User: The target is a response regulatory domain-containing protein from Candidatus Peregrinibacteria: MIFLIADDSAGKTLMLKTLIKKSGIEAHIVTATTTETAKQLIDSHTIDAAFVDYEMPTENGPAVIAYLRNNQPEARIALASSSDNSARQAEAMEAGAETCICTSYAPDTVEETVLNLLESWK

The starting minibinder is: SLRLEIIEEILLRIAYLIMSARSRKHKNSKKLEKDPGDEKARREYDFAAEQERILDRLFKAVRALQ

Co-folded model of the target and the binder:
């Protein structure tokens, strides 16, 4: 299973990687800190699942989400944002995300939410 | 590789502390949206924001040891 993490925060990326490992999914994780790198990884891999941040250099995360959905319609895609702003969440869903996760909630809540999502993606 | 394993564990612990600080910022930000004059919520927000700033610097410094 190939996982894309498109996020310019090293700390959030490390946390998400750790949760993917904890889920028991055997994953090859590719990471991008810019929309350009994320698109390059989408061009060179079959992405099974993705966590995409909203705030990305150059373009925001919905550009990556739309690119992934348009090129790989079976990919599982979640917005993983520090904001629970409803307009940003709606933008991500319209671009092709199946759900939105707020990473600014309590750590135990974020972990439970992410692990439950990962279980549903198995 | 014991050194790298220890550094990664430290980074993970710092990342979780950053998330905790962000959660306290978020909680108090919501209180301030409802009541902009809530001085306790403002103080808690400011402390959490400063904690996040310090921890982010620490994360970057420790990451540079890899």
């Amino acid at each position: 299973m190939i996982f894309l993490i498109a996020d310019d925060s090293a700390g959030k990326t490390l946390m998400l990687k750790t949760l993917i490992k904890k889920s028991g999914i055997e994953a090859h994780i590719v990471t991008a800190t810019t929309t350009e790198t994320a698109k390059q990884l989408i061009d060179s891999h079959t992405i099974d699942a993705a966590f995409v941040d909203y705030e990305m250099p150059t373009e925001n995360g919905p550009a990556v989400i739309a690119y992934l959905r348009n090129n790989q319609p079976e990919a599982r895609i979640a917005l993983a944002s520090s904001s629970d702003n409803s307009a940003r969440q709606a933008e991500a869903m319209e671009a092709g995300a199946e759900t939105c996760i707020c990473t600014s909630y309590a750590p135990d809540t974020v972990e439970e939410t992410v692990l439950n999502l990962l279980e549903s993606w198995k | 590789s014991l050194r790298l394993e220890i550094i990664e564990e430290i980074l993970l612990r710092i990342a979780y502390l950053i998330m905790s600080a962000r959660s306290r910022k978020h909680k108090n930000s919501k209180k301030l949206e409802k009541d902009p004059g809530d001085e306790k919520a403002r103080r808690e927000y400011d402390f959490a924001a400063e904690q996040e700033r310090i921890l982010d610097r620490l994360f970057k410094a420790v990451r540079a040891l890899q």

Expert: All structures and effects on binding here are computed predictions, not measurements.

User: In the binder's first helix, Ser23 hydrogen-bonds to the backbone of target Ala106, and Lys30 forms a salt bridge with target Asp84. What happens to binding in the Ser23Leu/Lys30Tyr variant?

Expert: It likely stays put, so the starting design remains the reference. Neither new side chain can make the old polar link, but the variant has no reliable pose to explain why this costs nothing apparent.

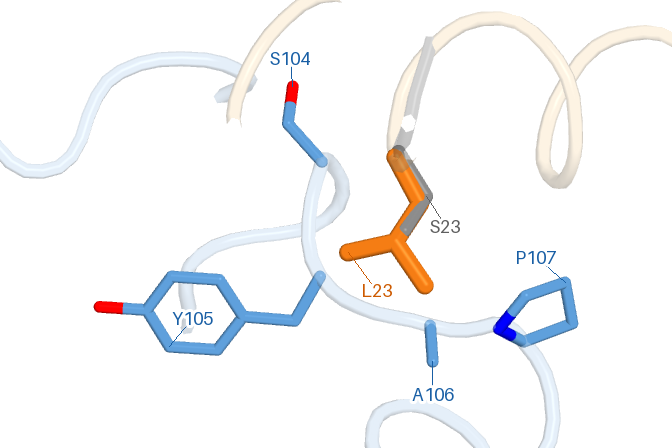
Ser23Leu is overlaid on the earlier design's pose near target Ser104, Tyr105, Ala106 and Pro107, with the old side chain gray, the new one orange and target residues blue. These views use one predicted model apiece and draw its polar contacts as dashes; the description keeps to bonds found in a majority of the models.

User: Binder Leu11, in the first helix, grazes target Leu14. Does Leu11Met bind more tightly than the reference?

Expert: No, predicted binding is essentially unchanged, and the reference stays. Methionine also only skims target Leu14, so one marginal hydrophobic contact seems to replace another.

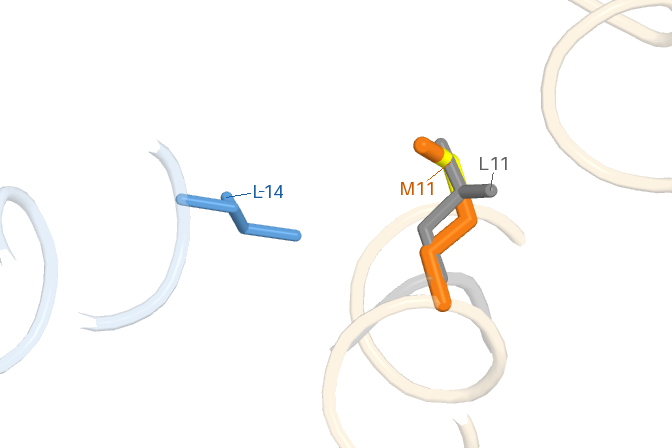
Leu11Met is shown beside target Leu14.

User: Binder Ala15, a turn further along, rests on target Gly11. Indicate whether Ala15His raises, lowers or preserves binding.

Expert: It raises predicted binding greatly, and this variant becomes the reference. Histidine keeps target Gly11 and also reaches target Lys12 and Met15. Glycine has no side chain, so the ring probably fills space that alanine leaves empty. Elsewhere, binder Leu12 gains target Met15, and binder Ser23 gains packing on target Tyr105 and a backbone hydrogen bond with target Ser104, while binder His26 stops packing against that serine.

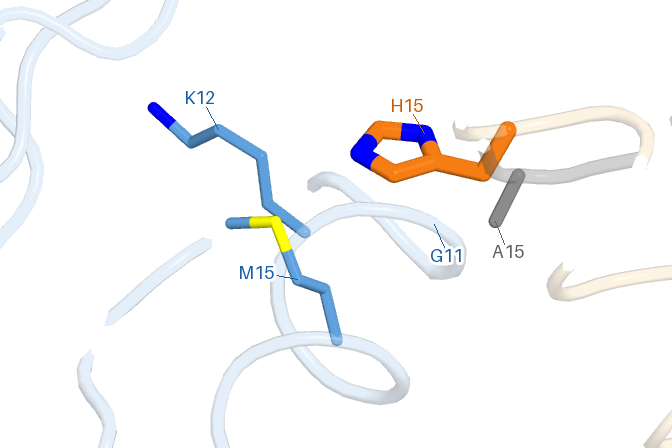
Ala15His is shown with target Gly11, Lys12 and Met15.

User: Binder Ser23 now engages target Ser104, Tyr105 and Ala106, while Phe59, in the binder's second helix, lies against target Ala10 and Gly11. Is Ser23Ala/Phe59Ile a poorer binder than the reference?

Expert: Yes, it is predicted to be far poorer. No dependable pose emerges. Losing the serine hydroxyl, the flat aromatic ring or both could be responsible.

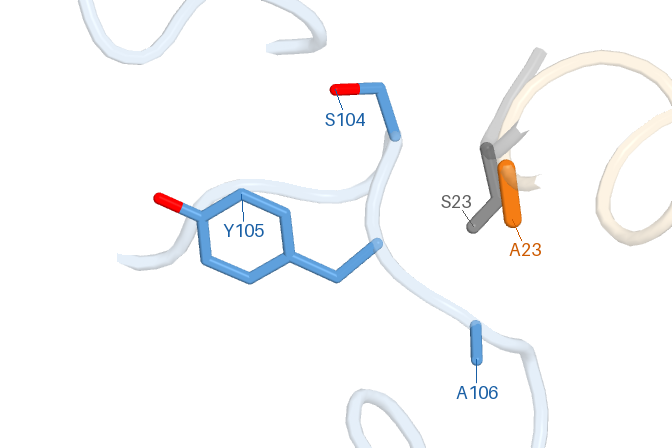
Ser23Ala is shown with target Ser104, Tyr105 and Ala106.

User: Binder Arg22, in the first helix, only brushes target Ser104. Should I prioritize Arg22Gln/Phe59Lys, which also replaces the ring on target Ala10 and Gly11?

Expert: No, deprioritize it; predicted binding falls sharply. Its placement is uncertain, but a charged lysine may be a poor cover for that small nonpolar patch. The glutamine could also contribute.

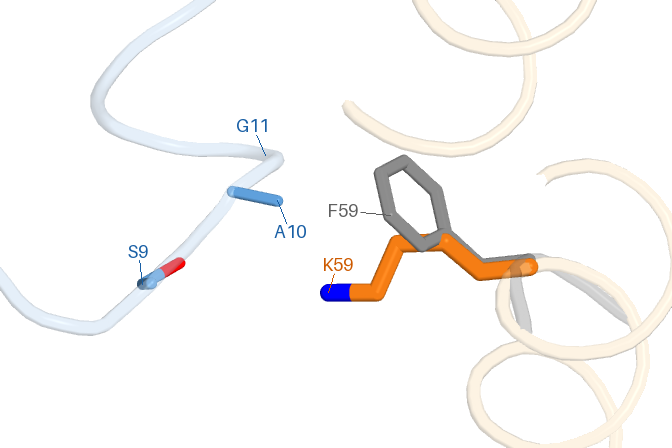
Phe59Lys is overlaid on the earlier design's pose near target Ser9, Ala10 and Gly11.

User: At those same two positions, could you check whether Arg22Lys/Phe59Leu gives the target a stronger partner?

Expert: No, the prediction is a much weaker one, with no trustworthy pose. The positive charge at binder position 22 and the hydrophobic character at 59 both survive, which suggests that shape matters at one or both.

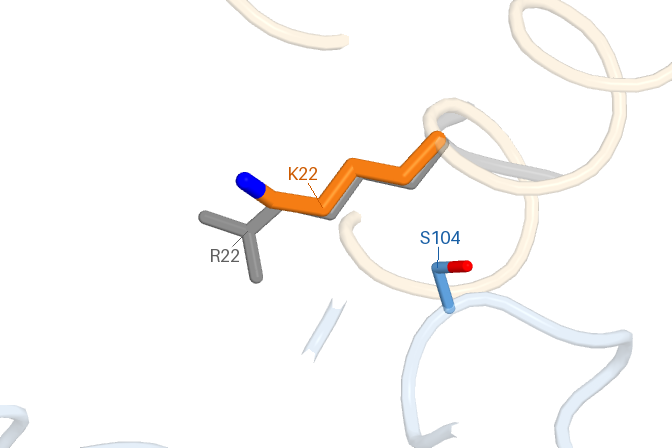
Arg22Lys is shown beside target Ser104.

User: In the binder's first helix, Leu11 skims target Leu14 and Ser20 sits against target Pro107. What happens to binding with Leu11Ile/Ser20Phe?

Expert: It likely goes down a long way. The new contacts cannot be assigned. Phenylalanine may crowd the proline where a small serine fits, and isoleucine's branching is less suited to a helix, but the effects are not separated.

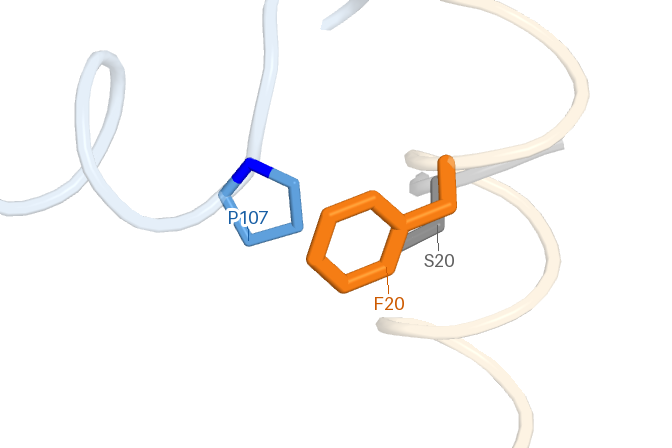
Ser20Phe is shown beside target Pro107.

User: Binder Arg22 is still near target Ser104, and binder Phe59 on target Ala10 and Gly11. Does Arg22Lys/Phe59Tyr bind more tightly than the reference?

Expert: No; modelled binding is far weaker. Lysine still grazes target Ser104, while tyrosine keeps target Gly11 but loses Ala10. Binder Leu12 also loses target Leu14, and binder Ser23 its backbone bond with target Ser104. The added hydroxyl may shift how the binder sits, though the lysine cannot be excluded.

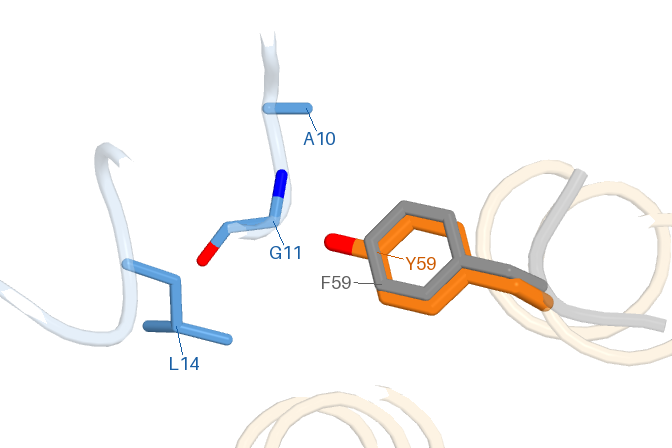
Phe59Tyr is shown with target Ala10, Gly11 and Leu14.

User: Binder His15 spans target Gly11, Lys12 and Met15, whereas binder Arg22 hardly meets target Ser104. Does His15Ala/Arg22Leu raise, lower or preserve binding?

Expert: It lowers predicted binding greatly. Alanine reaches only target Gly11, and leucine stays marginal. Binder Leu12 and Tyr16 lose target Met15, binder Met19 trades target Pro107 for Thr103, and binder His26 gains packing and a hydrogen bond with target Ser104. Removing the ring plausibly undoes its earlier benefit.

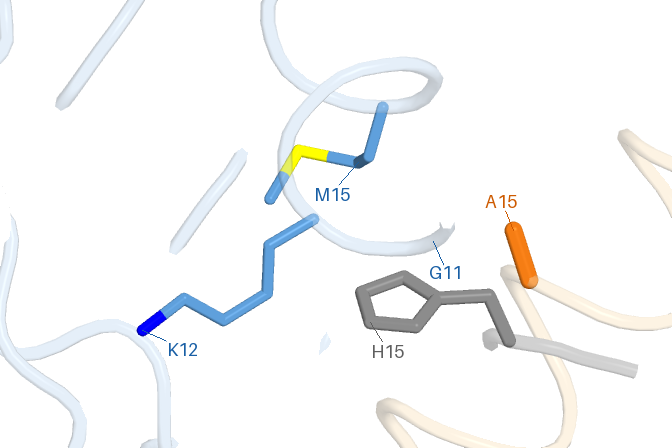
His15Ala is shown with target Gly11, Lys12 and Met15.

User: Starting from those same contacts, is His15Ala/Arg22Glu a poorer binder than the reference?

Expert: Yes, far poorer by prediction. Alanine again holds only target Gly11, and glutamate just reaches target Lys12 and Ser82. Binder Ser23 loses its hydrogen bonds to the target loop and its packing on target Tyr105. The missing ring is again a likely cause, perhaps compounded by the charge reversal.

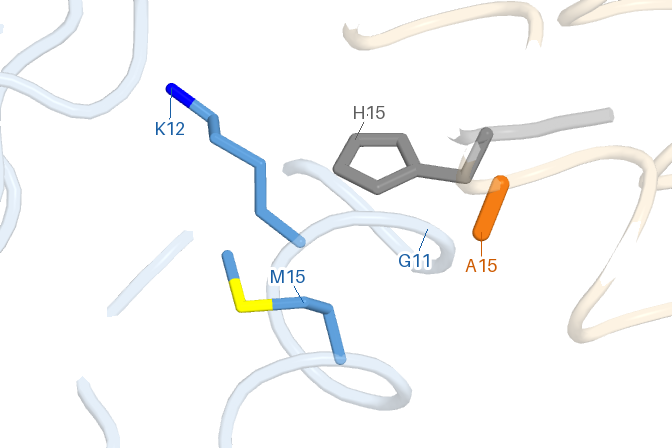
His15Ala appears against target Gly11, Lys12 and Met15.

User: Should I prioritize His15Ile/Arg22Leu, which puts a branched side chain where the histidine meets target Gly11, Lys12 and Met15?

Expert: No; expected binding falls steeply, and no clear pose forms. Hydrophobic bulk may be no substitute for a flat ring here, although the loss of binder Arg22 clouds that reading.

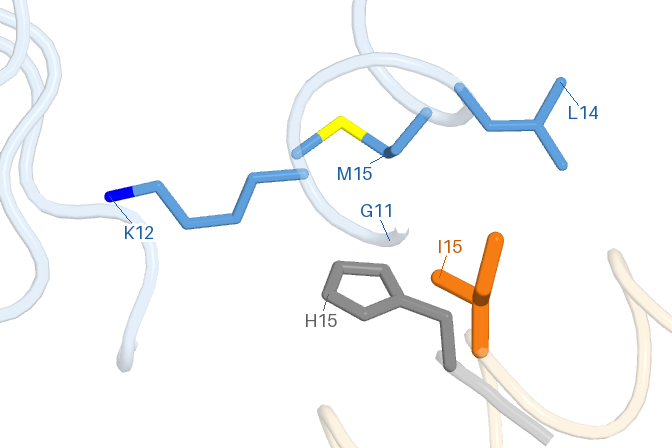
His15Ile is shown with target Gly11, Lys12, Leu14 and Met15.

User: In the binder's first helix, Tyr16 leans on target Met15 and Pro107, and Leu11 grazes target Leu14. Does Leu11Met/Tyr16Arg give the target a stronger partner?

Expert: Yes, a stronger one is predicted, and both replacements join His15 in the reference. Binder Arg16 forms salt bridges with target Asp108 and Glu111, and binder Met11 settles against target Leu14. Binder Leu12 loses target Met15, and binder Ser23 its backbone bond with target Ser104. Since Leu11Met alone is neutral in the starting design, pairing a positive charge with the acidic patch is the likelier cause, though arginine is not tested alone.

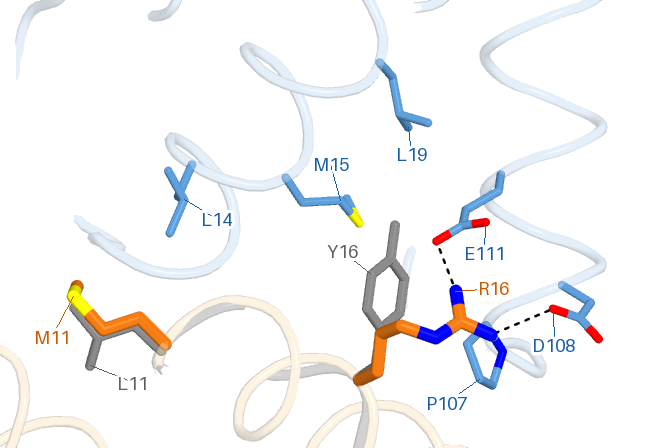
Tyr16Arg and Leu11Met are shown with target Leu14, Met15, Pro107, Asp108 and Glu111.

User: Binder Arg16 holds those salt bridges, and binder Met19, a turn away, nestles among target Met15, Pro107 and Val110. What happens to binding with Arg16His/Met19Ile?

Expert: It likely drops heavily, and the pose is unresolved. Histidine is shorter than arginine and mostly uncharged, so it probably cannot keep the bridges, while isoleucine may fit methionine's niche badly.

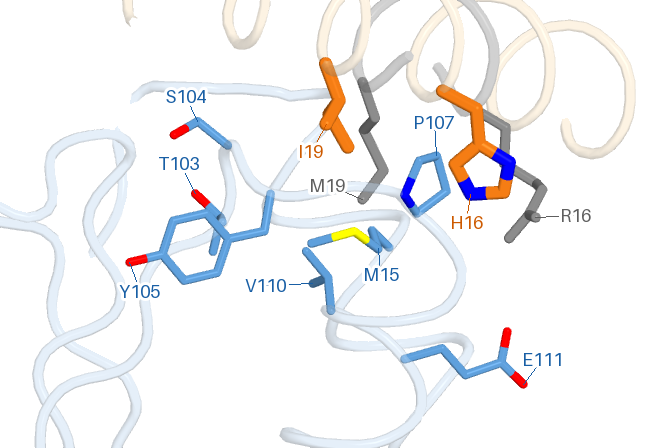
Met19Ile and Arg16His are shown with target Met15, Pro107, Val110 and Glu111.

User: Does Met19Phe alone, at that site among target Met15, Pro107 and Val110, bind more tightly than the reference?

Expert: No; computed binding is much weaker. There is no reliable pose, but this single replacement isolates the position. The site seems to need a slim, flexible hydrophobic chain, with little room for a rigid ring.

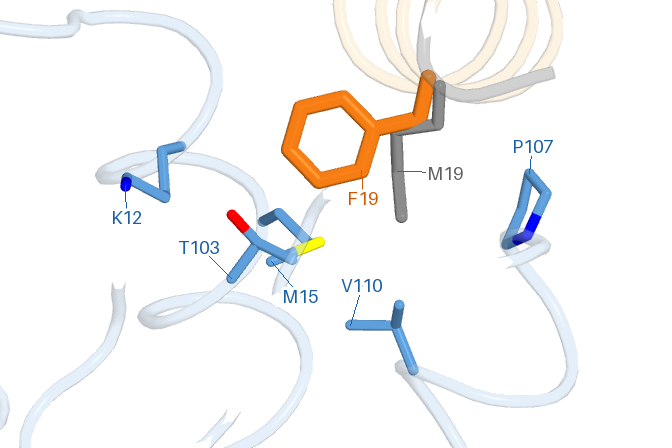
Met19Phe is shown with target Lys12, Met15, Thr103, Pro107 and Val110.

User: Binder His15 covers target Gly11, Lys12 and Met15, and binder Ser23 touches target Tyr105 and hydrogen-bonds to the target's Ala106 backbone. Indicate whether His15Tyr/Ser23Val raises, lowers or preserves binding.

Expert: It raises predicted binding, and both replacements enter the reference. Tyrosine covers the same residues as histidine, and valine keeps target Tyr105 without the hydrogen bond. Binder Leu12 regains target Met15 but loses target Leu14, and binder His26 loses a hydrogen bond to target Asp84. A broader ring or a more hydrophobic contact with the loop may help, but neither can take sole credit.

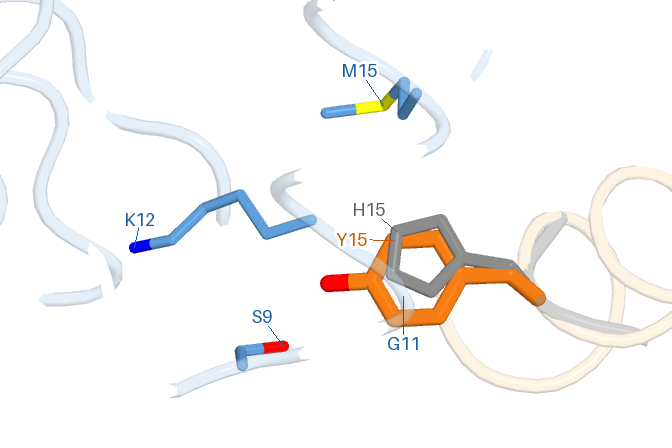
His15Tyr is shown with target Ser9, Gly11, Lys12 and Met15.

User: Binder Tyr15 now occupies that patch, and binder Met19 still meets target Met15, Pro107 and Val110. Is Tyr15Trp/Met19Asn a poorer binder?

Expert: Yes, it is expected to be far poorer, and it cannot be placed with confidence. Tryptophan may be too large, and the short, polar asparagine probably suits its hydrophobic neighbors badly.

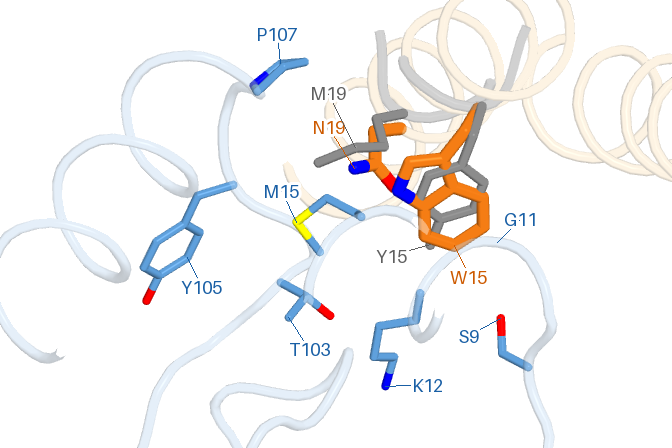
Tyr15Trp and Met19Asn are shown with target Gly11, Lys12, Met15 and Pro107.

User: In the binder's second helix, Phe59 covers target Ala10 and Gly11, and Arg63 also rests on that alanine. Should I prioritize Phe59Tyr/Arg63Asp?

Expert: No, deprioritize it; predicted binding falls greatly. Tyrosine again keeps only target Gly11, and the short aspartate makes no lasting contact. Both positions let go of target Ala10, which probably loosens this helix's hold.

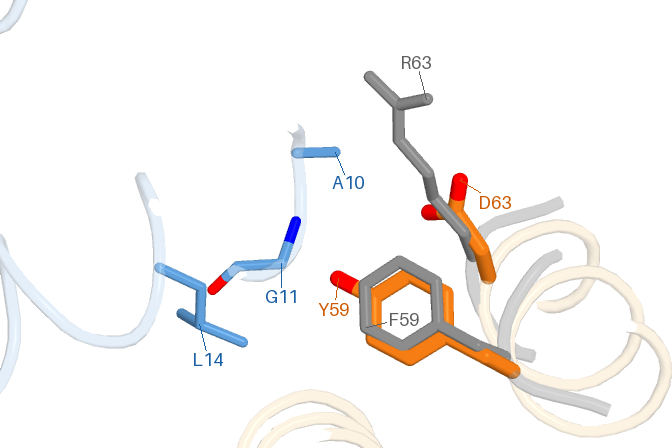
Phe59Tyr and Arg63Asp are shown with target Ala10, Gly11 and Leu14.

User: Binder Tyr15 and Phe59 share target Gly11, the former also touching target Lys12 and Met15 and the latter target Ala10. Could you check whether Tyr15Phe/Phe59Val makes a stronger partner?

Expert: No, it is modelled as a far weaker one, without a settled pose. Valine may be too short to replace the ring, though the lost tyrosine hydroxyl could matter too.

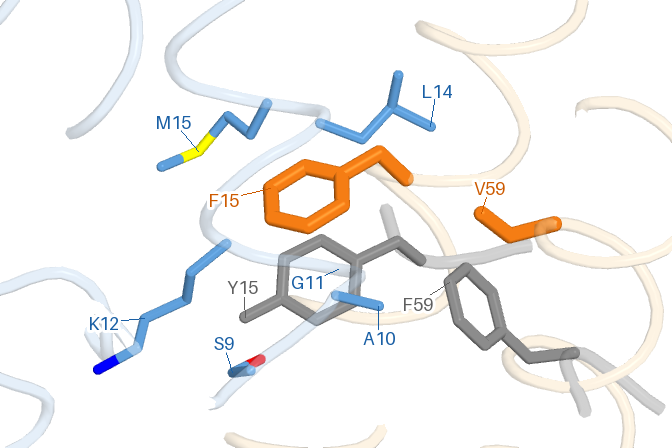
Tyr15Phe and Phe59Val are shown with target Ala10, Gly11, Lys12 and Met15.

User: Which design is best overall, and what does this target want from a binder?

Expert: The best carries Leu11Met/Ala15Tyr/Tyr16Arg/Ser23Val. It has a confidently modelled interface and is predicted to bind far better than the start: SLRLEIIEEIMLRIYRLIMSARVRKHKNSKKLEKDPGDEKARREYDFAAEQERILDRLFKAVRALQ

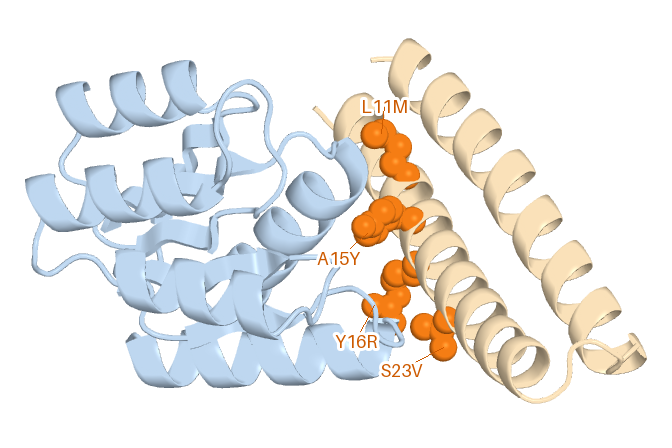
The whole final complex shows the target in pale blue and the binder in pale orange, with side chains that differ from the start as orange spheres.

The predictions favor a histidine or tyrosine ring at binder position 15, over target Gly11, Lys12 and Met15, and a flexible methionine at 19, among target Met15, Pro107 and Val110. They also favor arginine at 16 facing target Asp108 and Glu111, and a compact valine at 23 against target Tyr105, though each arrives with another replacement. Binder Glu8 and Met11 add packing on target Leu14, and binder Leu12 on target Met15 and Thr18.

On the binder's second helix, they favor keeping Phe59 over target Ala10 and Gly11, with binder Arg63 alongside. Every variant replacing Phe59 or the binder's Arg22 fares much worse, although neither is ever changed alone. The clearest things to avoid in the binder are alanine at 15 and phenylalanine at 19. Paired replacements also caution against isoleucine or tryptophan at 15, isoleucine or asparagine at 19, and a bulky ring at 20.